Side-chain choices in a minibinder against the thioesterase YigI

The target is YigI, a medium/long-chain acyl-CoA thioesterase from Burkholderiales. The site is a stretch of beta strands and an adjoining loop, where hydrophobic side chains lie among small polar and positively charged ones.

Target sequence: MTLEHNESLSVKNPYLEWMGMTLKEWSPGYAEMHLPVSKRLGNRTGRVHGGVICTLLDSVSGYSGLYAPPGSPELHSLTLSLTTNFLDSRDGKVLVGKGYVERKGRSVFFTRAEVWVDDDLLVATAVGTFKYIRQR

The starting design is a helical minibinder of 94 residues: GESEYRRKIRKIRRKLEKIKRKAQENGFQDLVTLIEDIYSAADNKDAEDLKEFAFALYEMKKSNAGNPVFVRLALQIMRLAQEAARVADEENAS

Structure prediction before any mutation:
Amino acid sequence: MTLEHNESLSVKNPYLEWMGMTLKEWSPGYAEMHLPVSKRLGNRTGRVHGGVICTLLDSVSGYSGLYAPPGSPELHSLTLSLTTNFLDSRDGKVLVGKGYVERKGRSVFFTRAEVWVDDDLLVATAVGTFKYIRQR
Amino acid sequence: GESEYRRKIRKIRRKLEKIKRKAQENGFQDLVTLIEDIYSAADNKDAEDLKEFAFALYEMKKSNAGNPVFVRLALQIMRLAQEAARVADEENAS
Repeated sequence: MTLEHNESLSVKNPYLEWMGMTLKEWSPGYAEMHLPVSKRLGNRTGRVHGGVICTLLDSVSGYSGLYAPPGSPELHSLTLSLTTNFLDSRDGKVLVGKGYVERKGRSVFFTRAEVWVDDDLLVATAVGTFKYIRQR
Repeated sequence: GESEYRRKIRKIRRKLEKIKRKAQENGFQDLVTLIEDIYSAADNKDAEDLKEFAFALYEMKKSNAGNPVFVRLALQIMRLAQEAARVADEENAS
């Protein structure tokens, strides 16, 4: 399913805002998002659900390739693949996602991403492939 | 020239249409979308985009290794994108 995406340069995505995700750094080839840990994000033991971590990995990966300076047209993308590795888990206060463009073509970009608990324990990584969506 | 290019691309497109129907039947919308992108890139003789799409299909195949139908279709599309890229490269060089 191809999704037309007209959202602005911030986390104006209602789902991401509902989760509490915020964009802390955004520059060419890099995005950093923070997500405070809350009860609705945890599993029965209070640890953050793996799906939440995947959402954060996907979001920072996509944003890393979508930087547009103020006044420039918005860029949009579609996730083609995202391959994750879960490395560790721990209780914490905030998840920090860091996304990096590794290679950028005209139509497709390739990424790596990391998620950290409290910015001191790496809990997951991903590699991703994204396609730019043209606006008419 | 141009008429020969269009003839070669039409042959590739006919093969891709058969694969697109199979992808639609299986709900593989991302493959359908990439086939349509291949059509657009071929229309523009954009060999670089065609090569990028082939590489993306290789990555998508790896991410879907547990679905043999997806893997088979992605590989078929990838090979045809590579062929279209070669045809576009030859046309652009002449």

All structures and changes in binding described here are computed predictions, not experimental observations. Each candidate is made from the working design, meaning the best so far, and is compared with it.

In helix 3, binder Phe55 rests against target Arg103 and Phe110. Is it true that Phe55Gln would favor binding? It is, by prediction, and the mutation is carried forward. Glutamine keeps the contact with Phe110 and gives up Arg103. A polar side chain may suit this partly charged spot, though the contacts alone do not explain the gain.

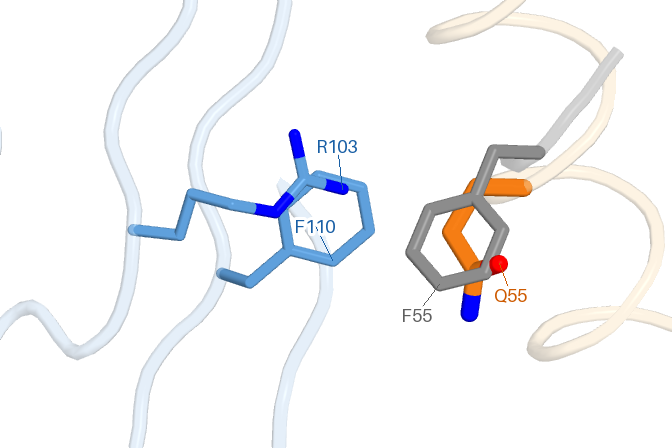
Phe55Gln beside target Arg103 and Phe110, with the old side chain gray, the new one orange and target residues blue. Only one of the repeated predictions is pictured each time, with dashes for its possible hydrogen bonds; the discussion ignores those that don't recur across predictions.

Binder Ser40, in helix 2, has no consistent contact with the target. Would Ser40Glu make binding worse or better? Neither, as predicted binding is about the same, so serine stays. Glutamate finds no lasting partner either, which probably leaves its charge with little to do.

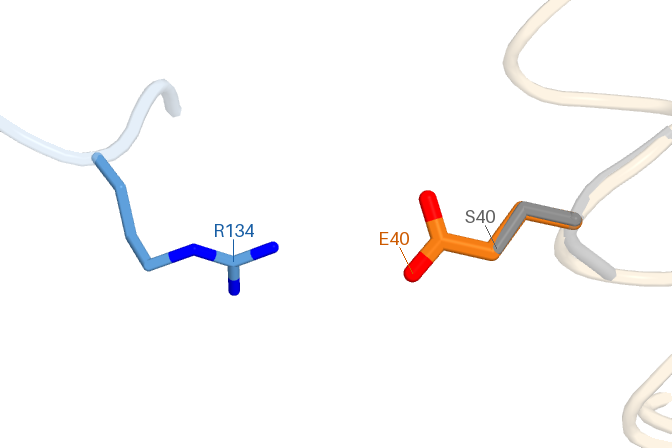
Ser40Glu, shown with target Arg134.

Binder Asp37, also in helix 2, lies against target Lys131 and forms a salt bridge with it. Is the Asp37Thr candidate a poorer binder than the working design? Yes, it is predicted to be far poorer, and it cannot be reliably placed on the target. Threonine is uncharged, so losing the salt bridge is a likely cause.

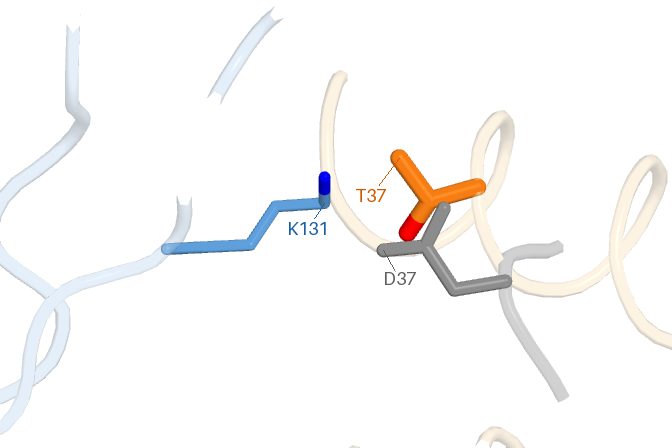
Asp37Thr, shown with target Lys131.

Binder Ser63, in helix 3, touches target Ser81 in the working design. Is there any binding benefit from Ser63Tyr? None; it is a predicted liability. Tyrosine meets target Val127 instead, while binder Glu48 and Glu52 gain contacts with target Arg106 and Glu52 loses target Val108. Making room for the ring may shift the interface unfavorably.

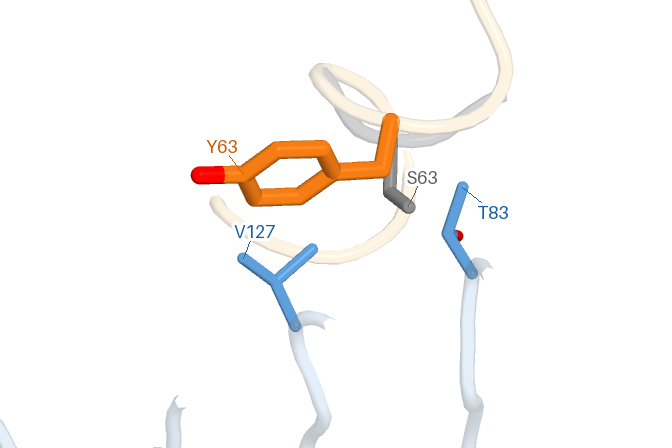
Ser63Tyr with target Thr83 and Val127, the earlier binder overlaid on the new pose.

Binder Leu34, in helix 2, sits against target Leu80, and binder Ser63 against target Ser81. True or false: would Leu34Glu with Ser63Asn favor binding? False; the pair is predicted to disfavor it strongly, and no dependable bound arrangement emerges. A charge beside hydrophobic Leu80 is a plausible cause, but the two mutations' effects cannot be separated.

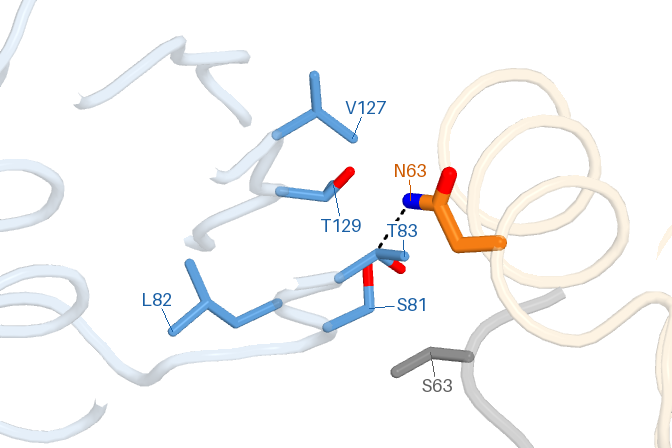
Ser63Asn, shown with target Ser81, Thr83, Val127 and Thr129.

In helix 3, binder Ala56 only grazes target Leu80, Phe110 and Thr129. Would Ala56Leu make binding worse or better? Far worse, the prediction says, and the binder's placement becomes uncertain. Light contact can look like room to fill, but this space is probably too tight for leucine.

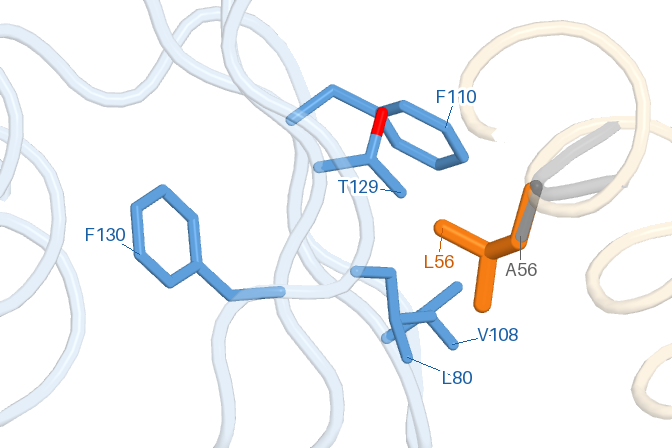
Ala56Leu overlaid on the earlier design's pose, with target Leu80, Phe110 and Thr129.

Binder Glu52, in helix 3, touches target Gly105 and Val108 and hydrogen bonds to the backbone of target Arg106 and Ser107. Is the Glu52Leu candidate a poorer binder? No, it is modelled as a better one and becomes the working design.

Leucine settles against target Arg103 and Phe110. Binder Asp30 now reaches target Leu80, binder Thr33 meets target Lys131, and binder Glu48 forms a salt bridge with Arg103. Meanwhile binder Asp37 loses its packing against Lys131, and binder Asp49 its salt bridge with Arg106. Covering the aromatic ring and the arginine's hydrocarbon stem, along with these shifts, seems to outweigh the lost polar bonds.

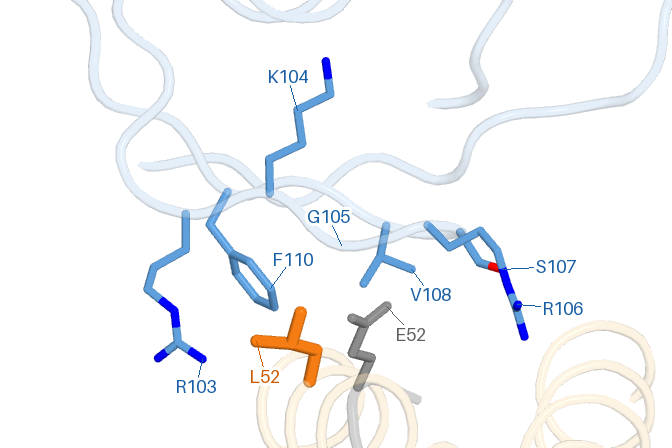
Glu52Leu, shown with target Arg103 through Val108 and Phe110.

Binder Leu34 still leans on target Leu80. Does Leu34His bring any benefit? None; it is a large predicted liability, leaving no well-defined complex. Histidine is more polar and differently shaped, and both this and the earlier glutamate result fit a need for a hydrophobic partner to Leu80.

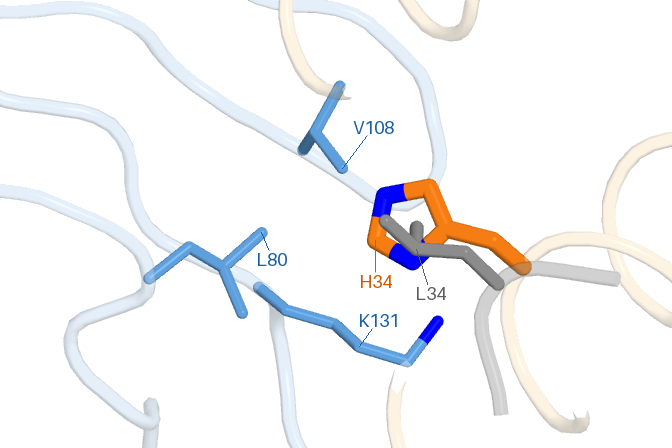
Leu34His, shown with target Leu80, Val108 and Lys131.

Binder Asp49, in helix 3, touches target Arg106 and hydrogen bonds to its backbone. Is it true that Asp49Thr would favor binding? No, it is expected to disfavor binding. The binder sits differently, with threonine hydrogen bonding to target Arg103. Aspartate may help to align the binder with the target's loop.

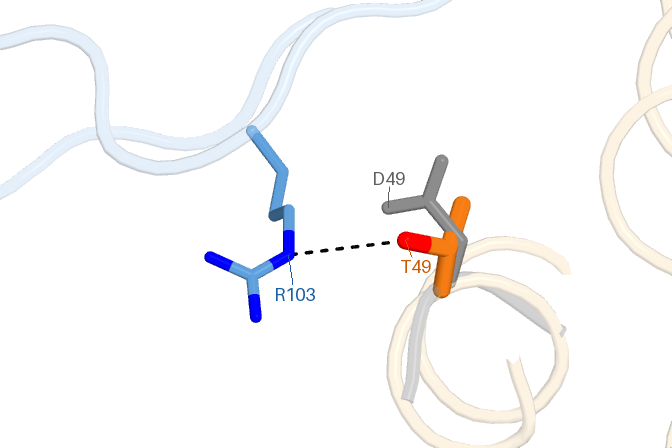
Asp49Thr with target Arg103, the earlier binder overlaid on the new pose.

Binder Asp46, in a loop, forms a salt bridge with target Arg106, as binder Glu48 in helix 3 does with target Arg103. Would Asp46Asn with Glu48Phe make binding worse or better? Predicted binding is far worse, with no trustworthy placement on the target. Removing two negative charges opposite arginines is the likely reason, though neither mutation can be blamed alone.

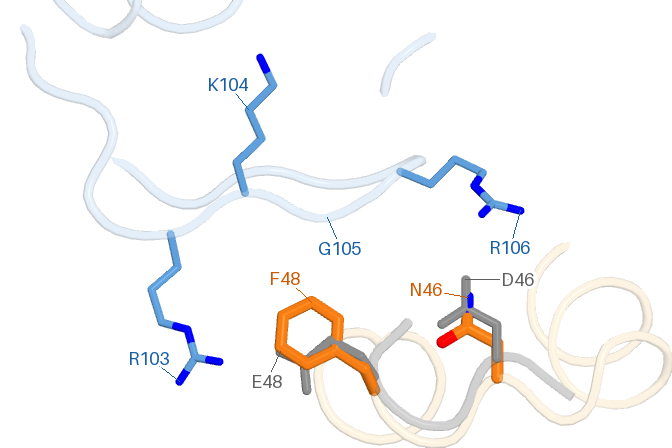
Glu48Phe and Asp46Asn, shown with target Arg103 through Arg106.

Binder Asp46 remains paired with target Arg106 in the working design. Is the Asp46Glu candidate a poorer binder? No, it is computed to be about equivalent, and aspartate stays. Glutamate makes the same salt bridge, suggesting that this loop tolerates extra length when the charge is kept.

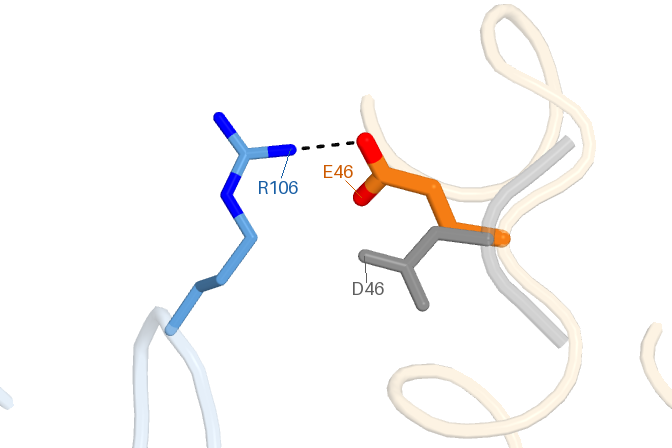
Asp46Glu, shown with target Arg106.

Binder Ala56 now rests against target Phe110. Is there any benefit from Ala56Phe? None; it carries a large predicted cost, and no convincing bound structure results. Two aromatic rings can pack well when they have space, but here phenylalanine, like leucine, probably crowds the helix away from the strands.

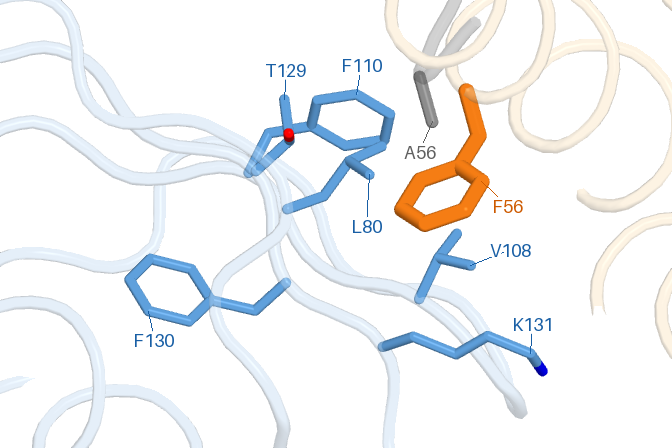
Ala56Phe among target Leu80, Val108, Phe110 and Thr129.

Binder Thr33, in helix 2, touches target Lys131, while binder Leu52 touches target Arg103 and Phe110. True or false: would Thr33Leu with Leu52Met favor binding? True, by prediction, and both enter the working design.

Leu33 keeps the Lys131 contact. Met52 holds on to Arg103 and Phe110 and adds target Lys104, Gly105 and Val108, while binder Asp49 no longer lies against target Arg106. Flexible methionine may follow the surface more closely, and leucine may better cover the lysine's carbon chain, but the gain belongs to the pair.

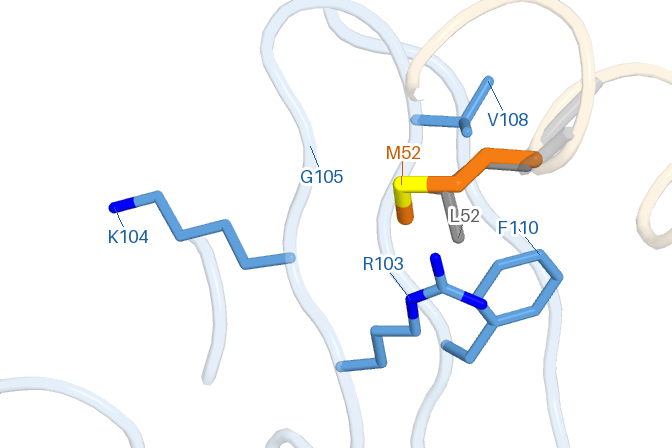
Leu52Met, shown with target Arg103, Lys104, Gly105, Val108 and Phe110.

Binder Asp37 retains its salt bridge with target Lys131. Would Asp37Glu make binding worse or better? Worse, according to the prediction. Yet glutamate keeps the bridge and lies along Lys131, and binder Asp49 gains a hydrogen bond to target Ser107. These contacts do not explain the loss, although the longer side chain may fit less comfortably.

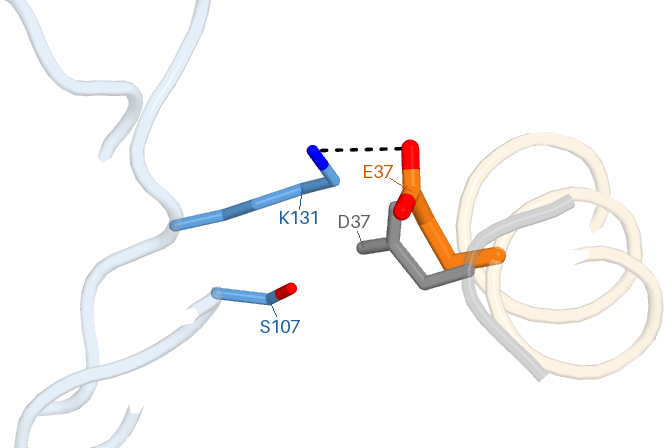
Asp37Glu, shown with target Ser107 and Lys131.

Binder Asn44, in helix 2, just brushes target Arg106. Is the Asn44Trp candidate a poorer binder? No, its expected binding is much the same, and asparagine stays. Tryptophan also makes only glancing contact with Arg106, so the position is probably too peripheral for the added bulk to matter.

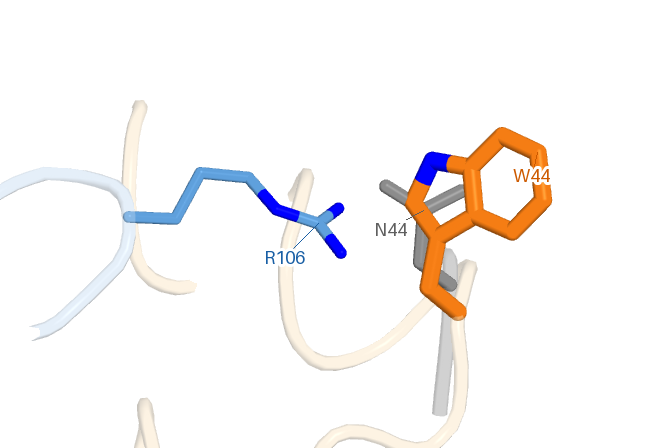
Asn44Trp, shown with target Arg106.

Binder Ala56 still meets target Phe110. Does Ala56Thr offer any benefit? None; it is a predicted liability. Threonine contacts target Leu80 instead, and binder Glu59 gains a contact with target Thr129. The cost is milder than with leucine or phenylalanine, which fits a space that favors a very small side chain.

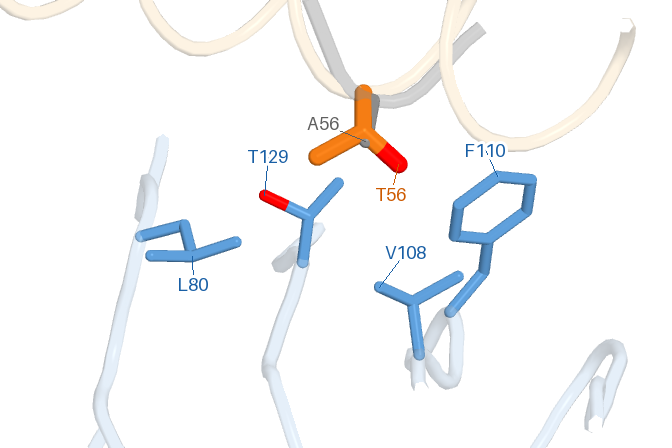
Ala56Thr among target Leu80, Val108, Phe110 and Thr129.

Binder Phe53, in helix 3, lies against target Ser107 and Val108. Is it true that Phe53Ile would favor binding? Yes, predicted binding improves, and the mutation is kept. Isoleucine touches only Ser107, but binder Leu34 now reaches target Lys131, binder Asp37 meets Ser107, and binder Asp49 hydrogen bonds to the Ser107 backbone. The smaller side chain may let its neighbors draw closer.

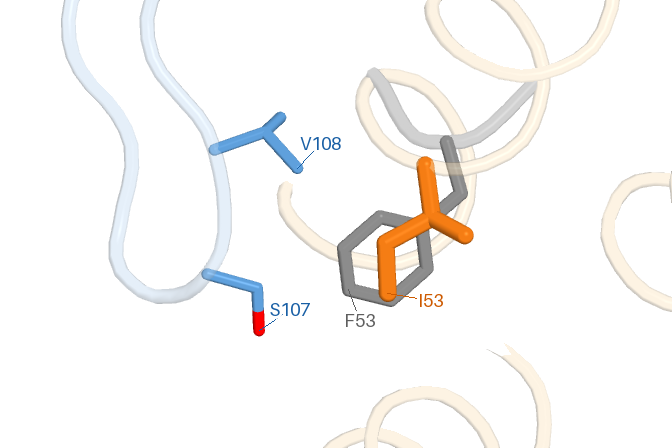
Phe53Ile, shown with target Ser107 and Val108.

The best design overall carries Thr33Leu, Glu52Met (by way of leucine), Phe53Ile and Phe55Gln. It is predicted to bind far better than the start, and its interface is modelled with confidence.

Final sequence: GESEYRRKIRKIRRKLEKIKRKAQENGFQDLVLLIEDIYSAADNKDAEDLKMIAQALYEMKKSNAGNPVFVRLALQIMRLAQEAARVADEENAS

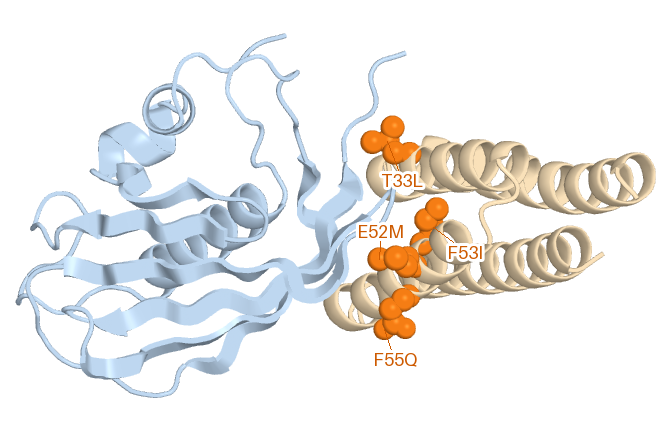
The whole final complex, with the target pale blue, the binder pale orange and side chains that differ from the start as orange spheres.

Against this target, the predictions favor a closely fitted hydrophobic center. Binder position 52 does better with leucine than glutamate, and methionine there spans target Arg103, Val108 and Phe110, though its gain is shared with binder Leu33. Binder position 34 favors leucine against target Leu80, which binder Asp30 and Met60 also touch. Aromatic bulk brings no advantage where it is tried: isoleucine outdoes phenylalanine at binder position 53, glutamine does so at 55, and alanine beats every larger residue tried at 56.

Around that center, the predictions favor acidic side chains: binder Asp37 for target Lys131, binder Asp49 for the target loop at Ser107, and probably binder Glu48 for target Arg103. Either acid serves at binder position 46, whereas 37 prefers the shorter one. The mutations tried at binder positions 40 and 44 change little. The things to avoid are stripping away those acids, putting a polar residue at binder position 34, enlarging 56 and placing tyrosine at 63.